Target, a bacterial EthD family reductase: MIKVTVFYGNEEGKSFNMDYYVNTHMPLVQERLTPFGMRYYNVEQGISDTDPNAPPMYVAVGYLLFNDVDGVHEGFKTHGRELVGDVKNFTDIEPKFLISELVA

Starting nanobody, numbered sequentially along the chain: DVQLVESGGGLVQAGGSLGLSCAASGTIFSLSTMGWYRQAPGKQREMVATSYSSGRTKYADSAKGRFTISRDNAKNTVYLQMNSLKPEDTAVYYCNYFNFSSSGKLDDYWGQGTQVTVSS

The two are predicted to dock like this:
């Protein structure tokens, strides 16, 4: 199983529209990428640092789970311009991506 | 900008072999997905072989067992060795570069193509 993790950093002066992300962006991602072996997604809202009085390193984190890495590459090759291009509609934070294998 | 230059196409007899090369410039080649696609007259472009940055490869069913994709990261070059060629392999063969960066940038570049003609 392959995971695509999308990090939105906690940056001063930047905004993140969680309602759009959850209700518009991530459903669109699922619709476009399910044919390429995407199985499900999760969304997390940052709460704090390990110090509960410090702000979180990330305001949001998204997870996409795929059957294999081939589906990730083919899906983003096919639909990535639309899906990454939609980011400007919910945030001015530049996302960071990690592609990883589930080993445990 | 990424530039891709294919070479090695030509005319070959059925049952013969041909090696294609694609030299890439203007990119970090070792982090990219490289591929070979082909398009016959009147048909849609189709994947033939893919080489991932991890070293994994994927082949179309029509290519398995006959074609081998390989890469030389030091030369920024991807190769397609085609053996046991058939007339239905006749097409323009395109080199493809794809990269999905950690910042979400999508780099999807294509070469000009090289003609492969397999005579019966």

All structures and outcomes were computed rather than measured, with each effect judged by comparing predicted interfaces.

## Design 1

The binder received F98Y and S101G. F98 had rested against target F76 and K77, while S101 had grazed target F97. The modelled interface deteriorated sharply, and no reliable pose remained. A buried hydroxyl or a looser CDR3 loop could have been responsible.

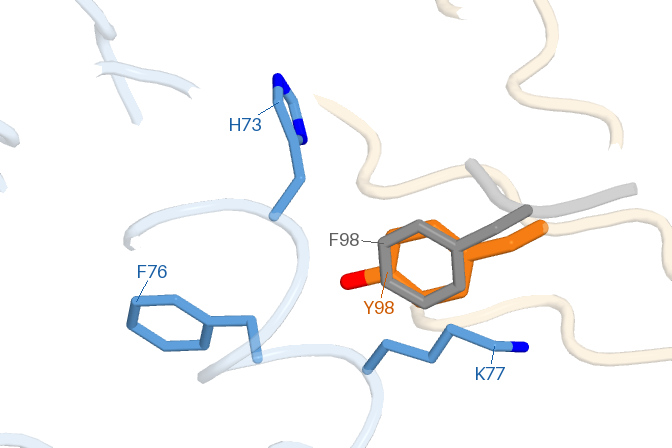
F98Y near target H73, F76 and K77, with the old side chain gray, the new one orange and target residues blue. The close-ups each come from a single predicted structure, whose polar contacts are dashed; the text follows the consensus of the predictions, so the two can differ.

## Design 2

S32A changed a CDR1 residue without steady contact, and Y52F a CDR2 ring lying against target D70 and H73. Predicted binding was stronger, and this became the working design. A32 brushed target H73, F52 lay against target D70 and E74, and binder T33 gained packing against H73. Shedding the hydroxyl may have made the ring easier to bury.

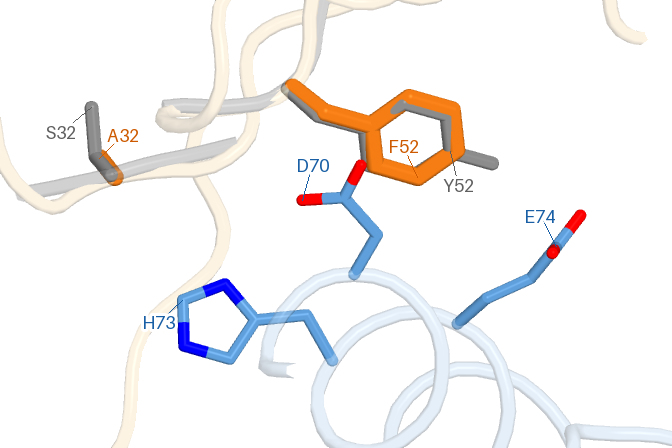
Y52F and S32A near target D70, H73 and E74, with the old binder overlaid on the new pose.

## Design 3

F52Y restored the hydroxyl to the ring touching target D70 and E74. The edit was computed to be unfavorable. Y52 gained a hydrogen bond to E74, but packing was lost between binder T33 and target H73, and between binder F100 and target I99. The bond apparently did not repay the lost packing and the cost of desolvating the hydroxyl.

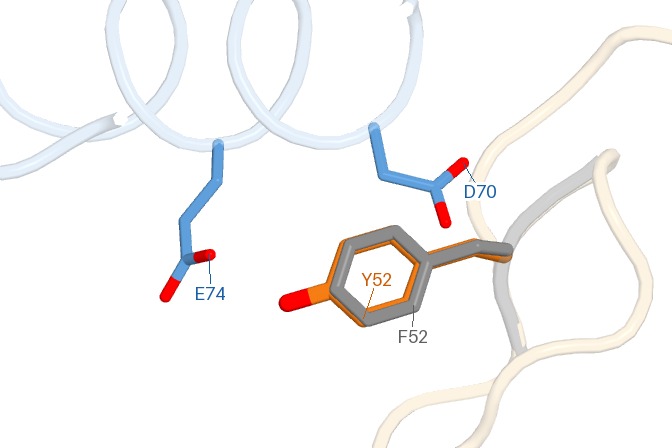
F52Y beside target D70 and E74.

## Design 4

F52P and F98L replaced two rings, the first against target D70 and E74, the second against target H73, F76 and K77. The calculation strongly disfavored the pair and gave no dependable pose. Both edits removed aromatic surface, and proline may also have distorted CDR2.

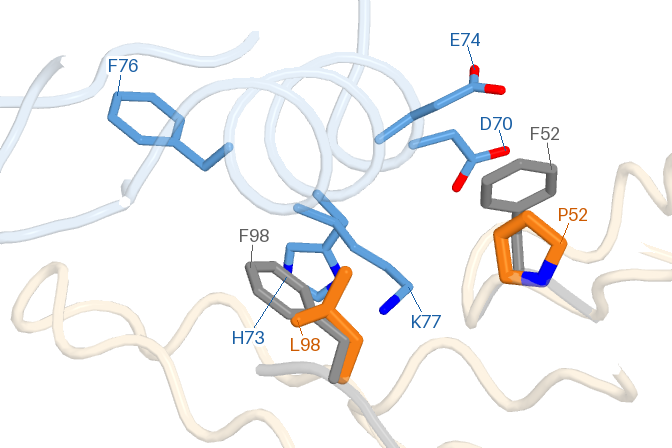
F98L and F52P overlaid on the earlier pose, near target D70, H73, E74, F76 and K77.

## Design 5

K58N, F98L and F100Y came together. On the target, K58 had paired with E74, F98 had touched H73, F76 and K77, and F100 had met V72, F76 and I99. The design underperformed badly in silico. Without a credible pose, the lost charge, smaller side chain and added hydroxyl all remained possible causes.

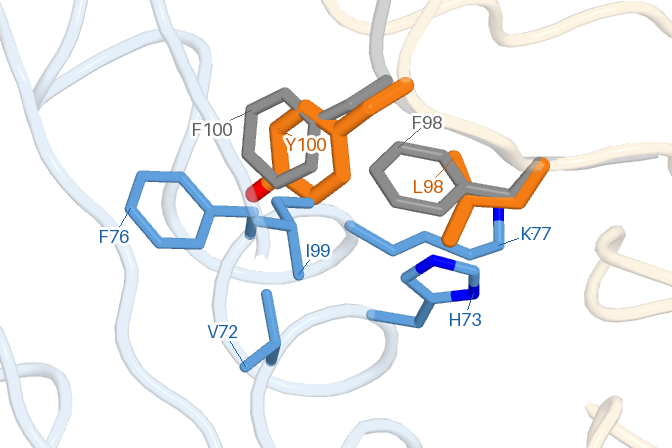
F100Y and F98L overlaid on the earlier pose, near target V72, H73, F76, K77 and I99.

## Design 6

T33L replaced a CDR1 threonine that hydrogen-bonded to and leaned on target H73. The modelled interface improved, and the edit joined the working design. L33 reached both H73 and K77 on the target helix. Covering the histidine ring and the lysine's hydrocarbon stem was probably worth more than the hydrogen bond.

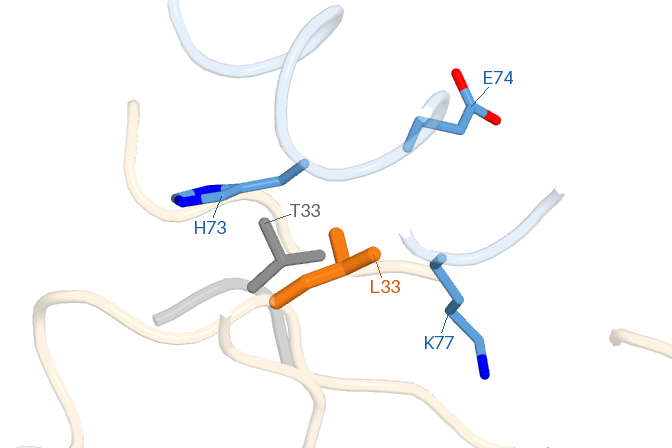
T33L beside target H73, E74 and K77.

## Design 7

R56Y changed a CDR2 arginine salt-bridged to target D70, and N96Q a CDR3 asparagine hydrogen-bonded to target K77. Predicted binding was much weaker. Y56 only skimmed D70. Q96 kept the hydrogen bond and binder Y37 added another to K77, but binder D108 lost its salt bridge to that lysine. Losing both ion pairs plausibly outweighed the gain.

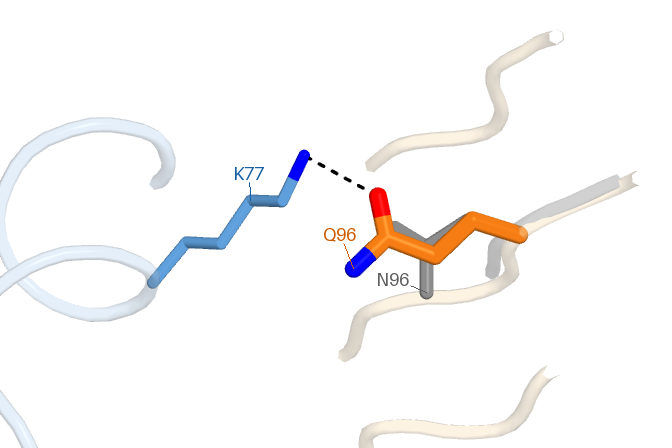
N96Q beside target K77.

## Design 8

The edits were S53R, S54G and S102T. S53 had lightly touched target V69, D70 and H73, S54 had hydrogen-bonded to D70, and S102 had shared a backbone hydrogen bond with target F97. The combination was computed to be highly unfavorable. T102 kept its bond, G54 lost contact, and R53 settled against H73 while binder L33 and F98 came off it. The arginine may have displaced useful packing, although no edit was isolated.

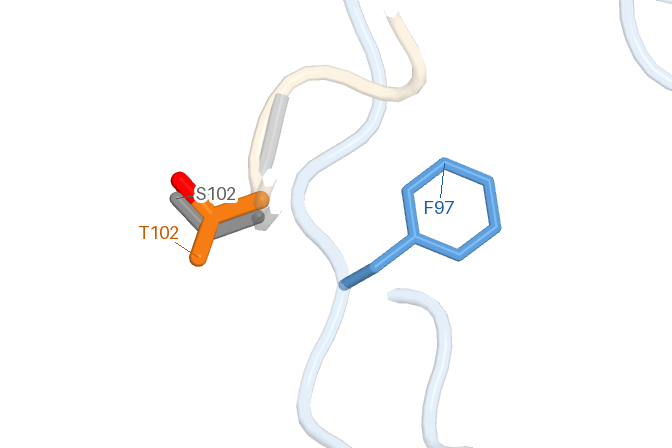
S102T beside target F97.

## Design 9

L33F enlarged the residue against target H73 and K77, and R56I replaced the partner of target D70. The modelled interface deteriorated greatly. F33 held only H73, I56 grazed target V69, and binder S54 and K58 lost their bonds to target D70 and E74. Added bulk, lost charge or both may have shifted CDR2 off these acids.

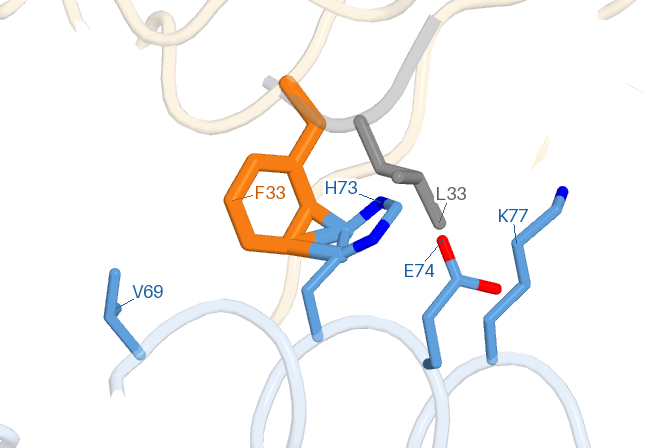
L33F near target V69, H73, E74 and K77.

## Design 10

R56Y and K58R altered the residues salt-bridged to target D70 and E74, and N99Q one that brushed target H73. The set was heavily disfavored by the calculation. R58 kept its bridge, Y56 lay against D70 without one, Q99 had no steady contact, and binder L33 left H73. As in designs 7 and 9, the missing charge at 56 was a suspect.

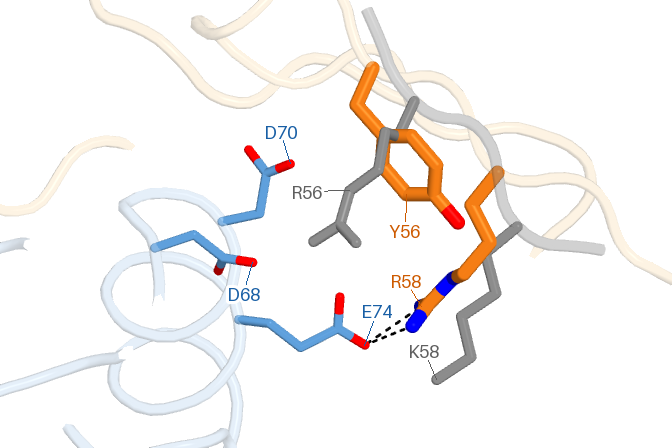
R56Y and K58R near target D68, D70 and E74.

## Design 11

L31V, S53T and F100M spanned all three loops. L31 had skimmed target H73, S53 had skimmed target V69, D70 and H73, and F100 had rested on target F76 and F97. The variant outperformed the working design in silico and replaced it. M100 kept both aromatic partners, while V31 and T53 made no steady contact. Binder A32 and S103 gained packing against target H73 and E94, respectively. Flexible methionine may have fitted better, or the other edits may have adjusted the loops.

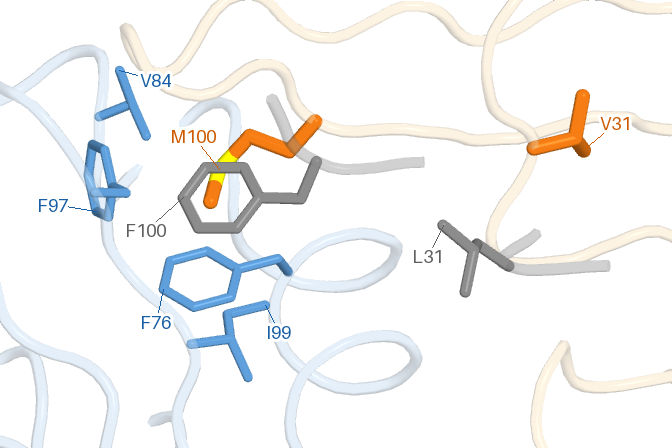
F100M and L31V, with target F76, V84, F97 and I99.

## Design 12

F98L, now alone, replaced the ring against target F76 and K77. Predicted binding was far weaker, and no trustworthy pose emerged. Since leucine is also hydrophobic, the site probably depended on the size and flat shape of the phenyl ring.

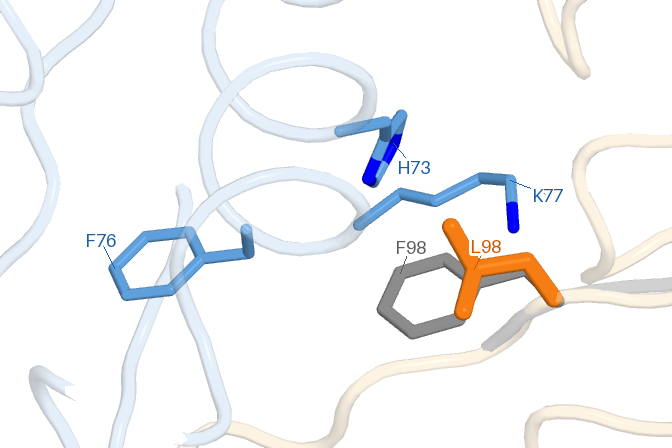
F98L overlaid on the earlier pose, near target H73, F76 and K77.

## Design 13

F52L, F98L and D108L introduced three leucines. On the target, F52 had touched D70 and E74, F98 had touched F76 and K77, and D108 had formed salt bridges with K77 and R81. The design was computed to be very unfavorable and had no reliable pose. F98L alone had done likewise, so the other edits could not be judged.

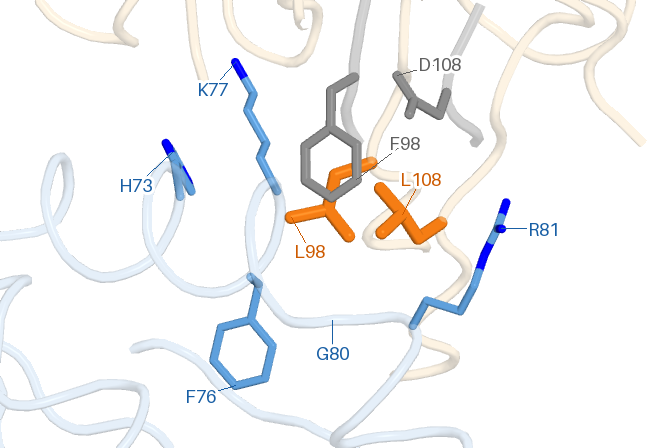
F98L and D108L near target H73, F76, K77, G80 and R81.

## Design 14

L33W, R56H and M100Q were combined. L33 had covered target H73 and K77, R56 had paired with target D70, and M100 had contacted target F76 and F97. The modelled interface deteriorated severely, leaving no dependable pose. Crowding by tryptophan, loss of charge, or a polar amide beside aromatic rings could each have contributed.

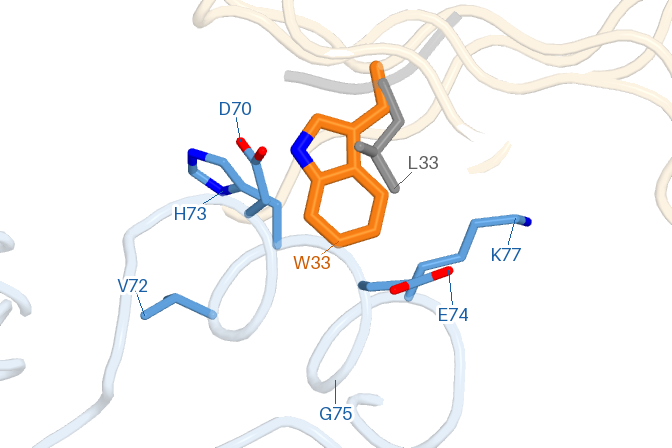
L33W overlaid on the earlier pose, near target D70, H73, E74 and K77.

## Design 15

N96W put a large ring in place of the amide hydrogen-bonded to target K77. It underperformed in silico. W96 lay against K77, but the salt bridge from binder D108 to that lysine disappeared, suggesting that packing was a poor substitute for the polar contacts.

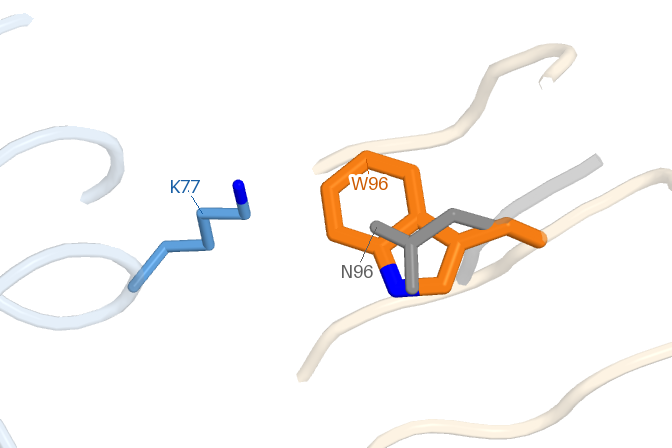
N96W beside target K77.

## Design 16

N96E swapped the same hydrogen-bonding partner of target K77 for an acid. The calculation strongly disfavored it. E96 formed a salt bridge with K77 and binder Y37 gained a hydrogen bond to it, yet binder D108 again lost its bridge. Every larger residue tried at 96 coincided with that loss, so asparagine probably left the lysine better placed. The contacts did not explain why glutamate fared worse than tryptophan.

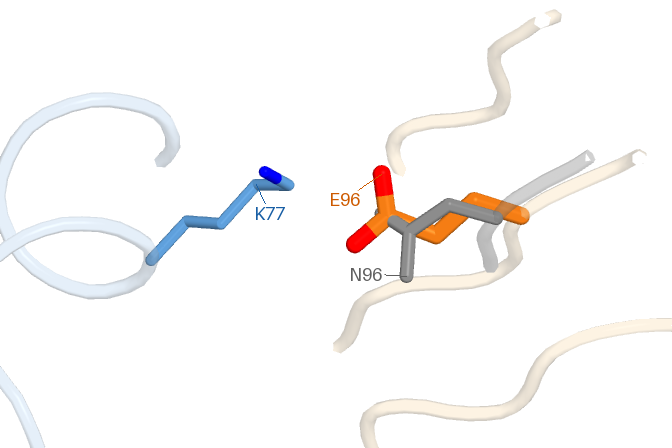
N96E beside target K77.

## Final design

Design 11 was the best overall, carrying L31V, S32A, T33L, Y52F, S53T and F100M. Its interface was confidently modelled, and its predicted binding was much stronger than that of the starting nanobody.

Final sequence: DVQLVESGGGLVQAGGSLGLSCAASGTIFSVALMGWYRQAPGKQREMVATSFTSGRTKYADSAKGRFTISRDNAKNTVYLQMNSLKPEDTAVYYCNYFNMSSSGKLDDYWGQGTQVTVSS

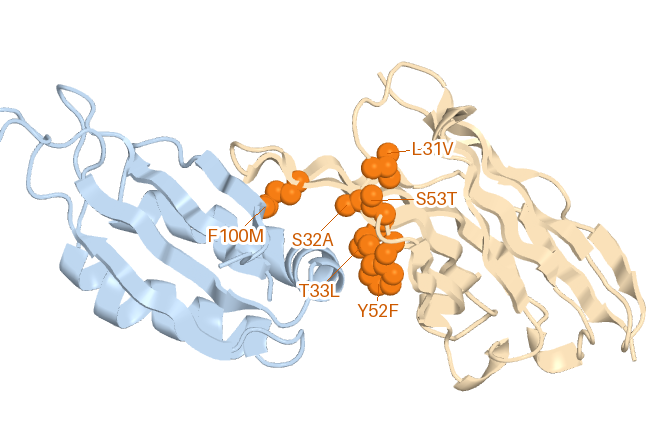
The final complex, with the target pale blue, the binder pale orange and side chains differing from the start as orange spheres.

The predictions favored a nonpolar center on the binder: phenylalanine at 98 against target F76 and K77, leucine at 33 across target H73 and K77, and phenylalanine over tyrosine at 52. Single edits supported each choice. Methionine at 100 suited target F76 and F97, though it arrived with other edits.

Around that center, the favored designs matched the target's charges. Binder S54 and R56 engaged target D70, binder K58 paired with target E74, and binder D108 bridged target K77 and R81, with the short amide of binder N96 also holding K77. Binder L106 lay against target G80 and R81, and the backbone of binder S102 bonded to the target strand at F97. Apart from N96, none of these was tested alone.

The predictions argued against leucine at 98 and larger residues at 96. Less directly, combined edits argued against tyrosine at 98, aromatic rings at 33 and loss of the arginine at 56. They favored preserving existing packing and ion pairs over adding a hydrogen bond or salt bridge that displaced them.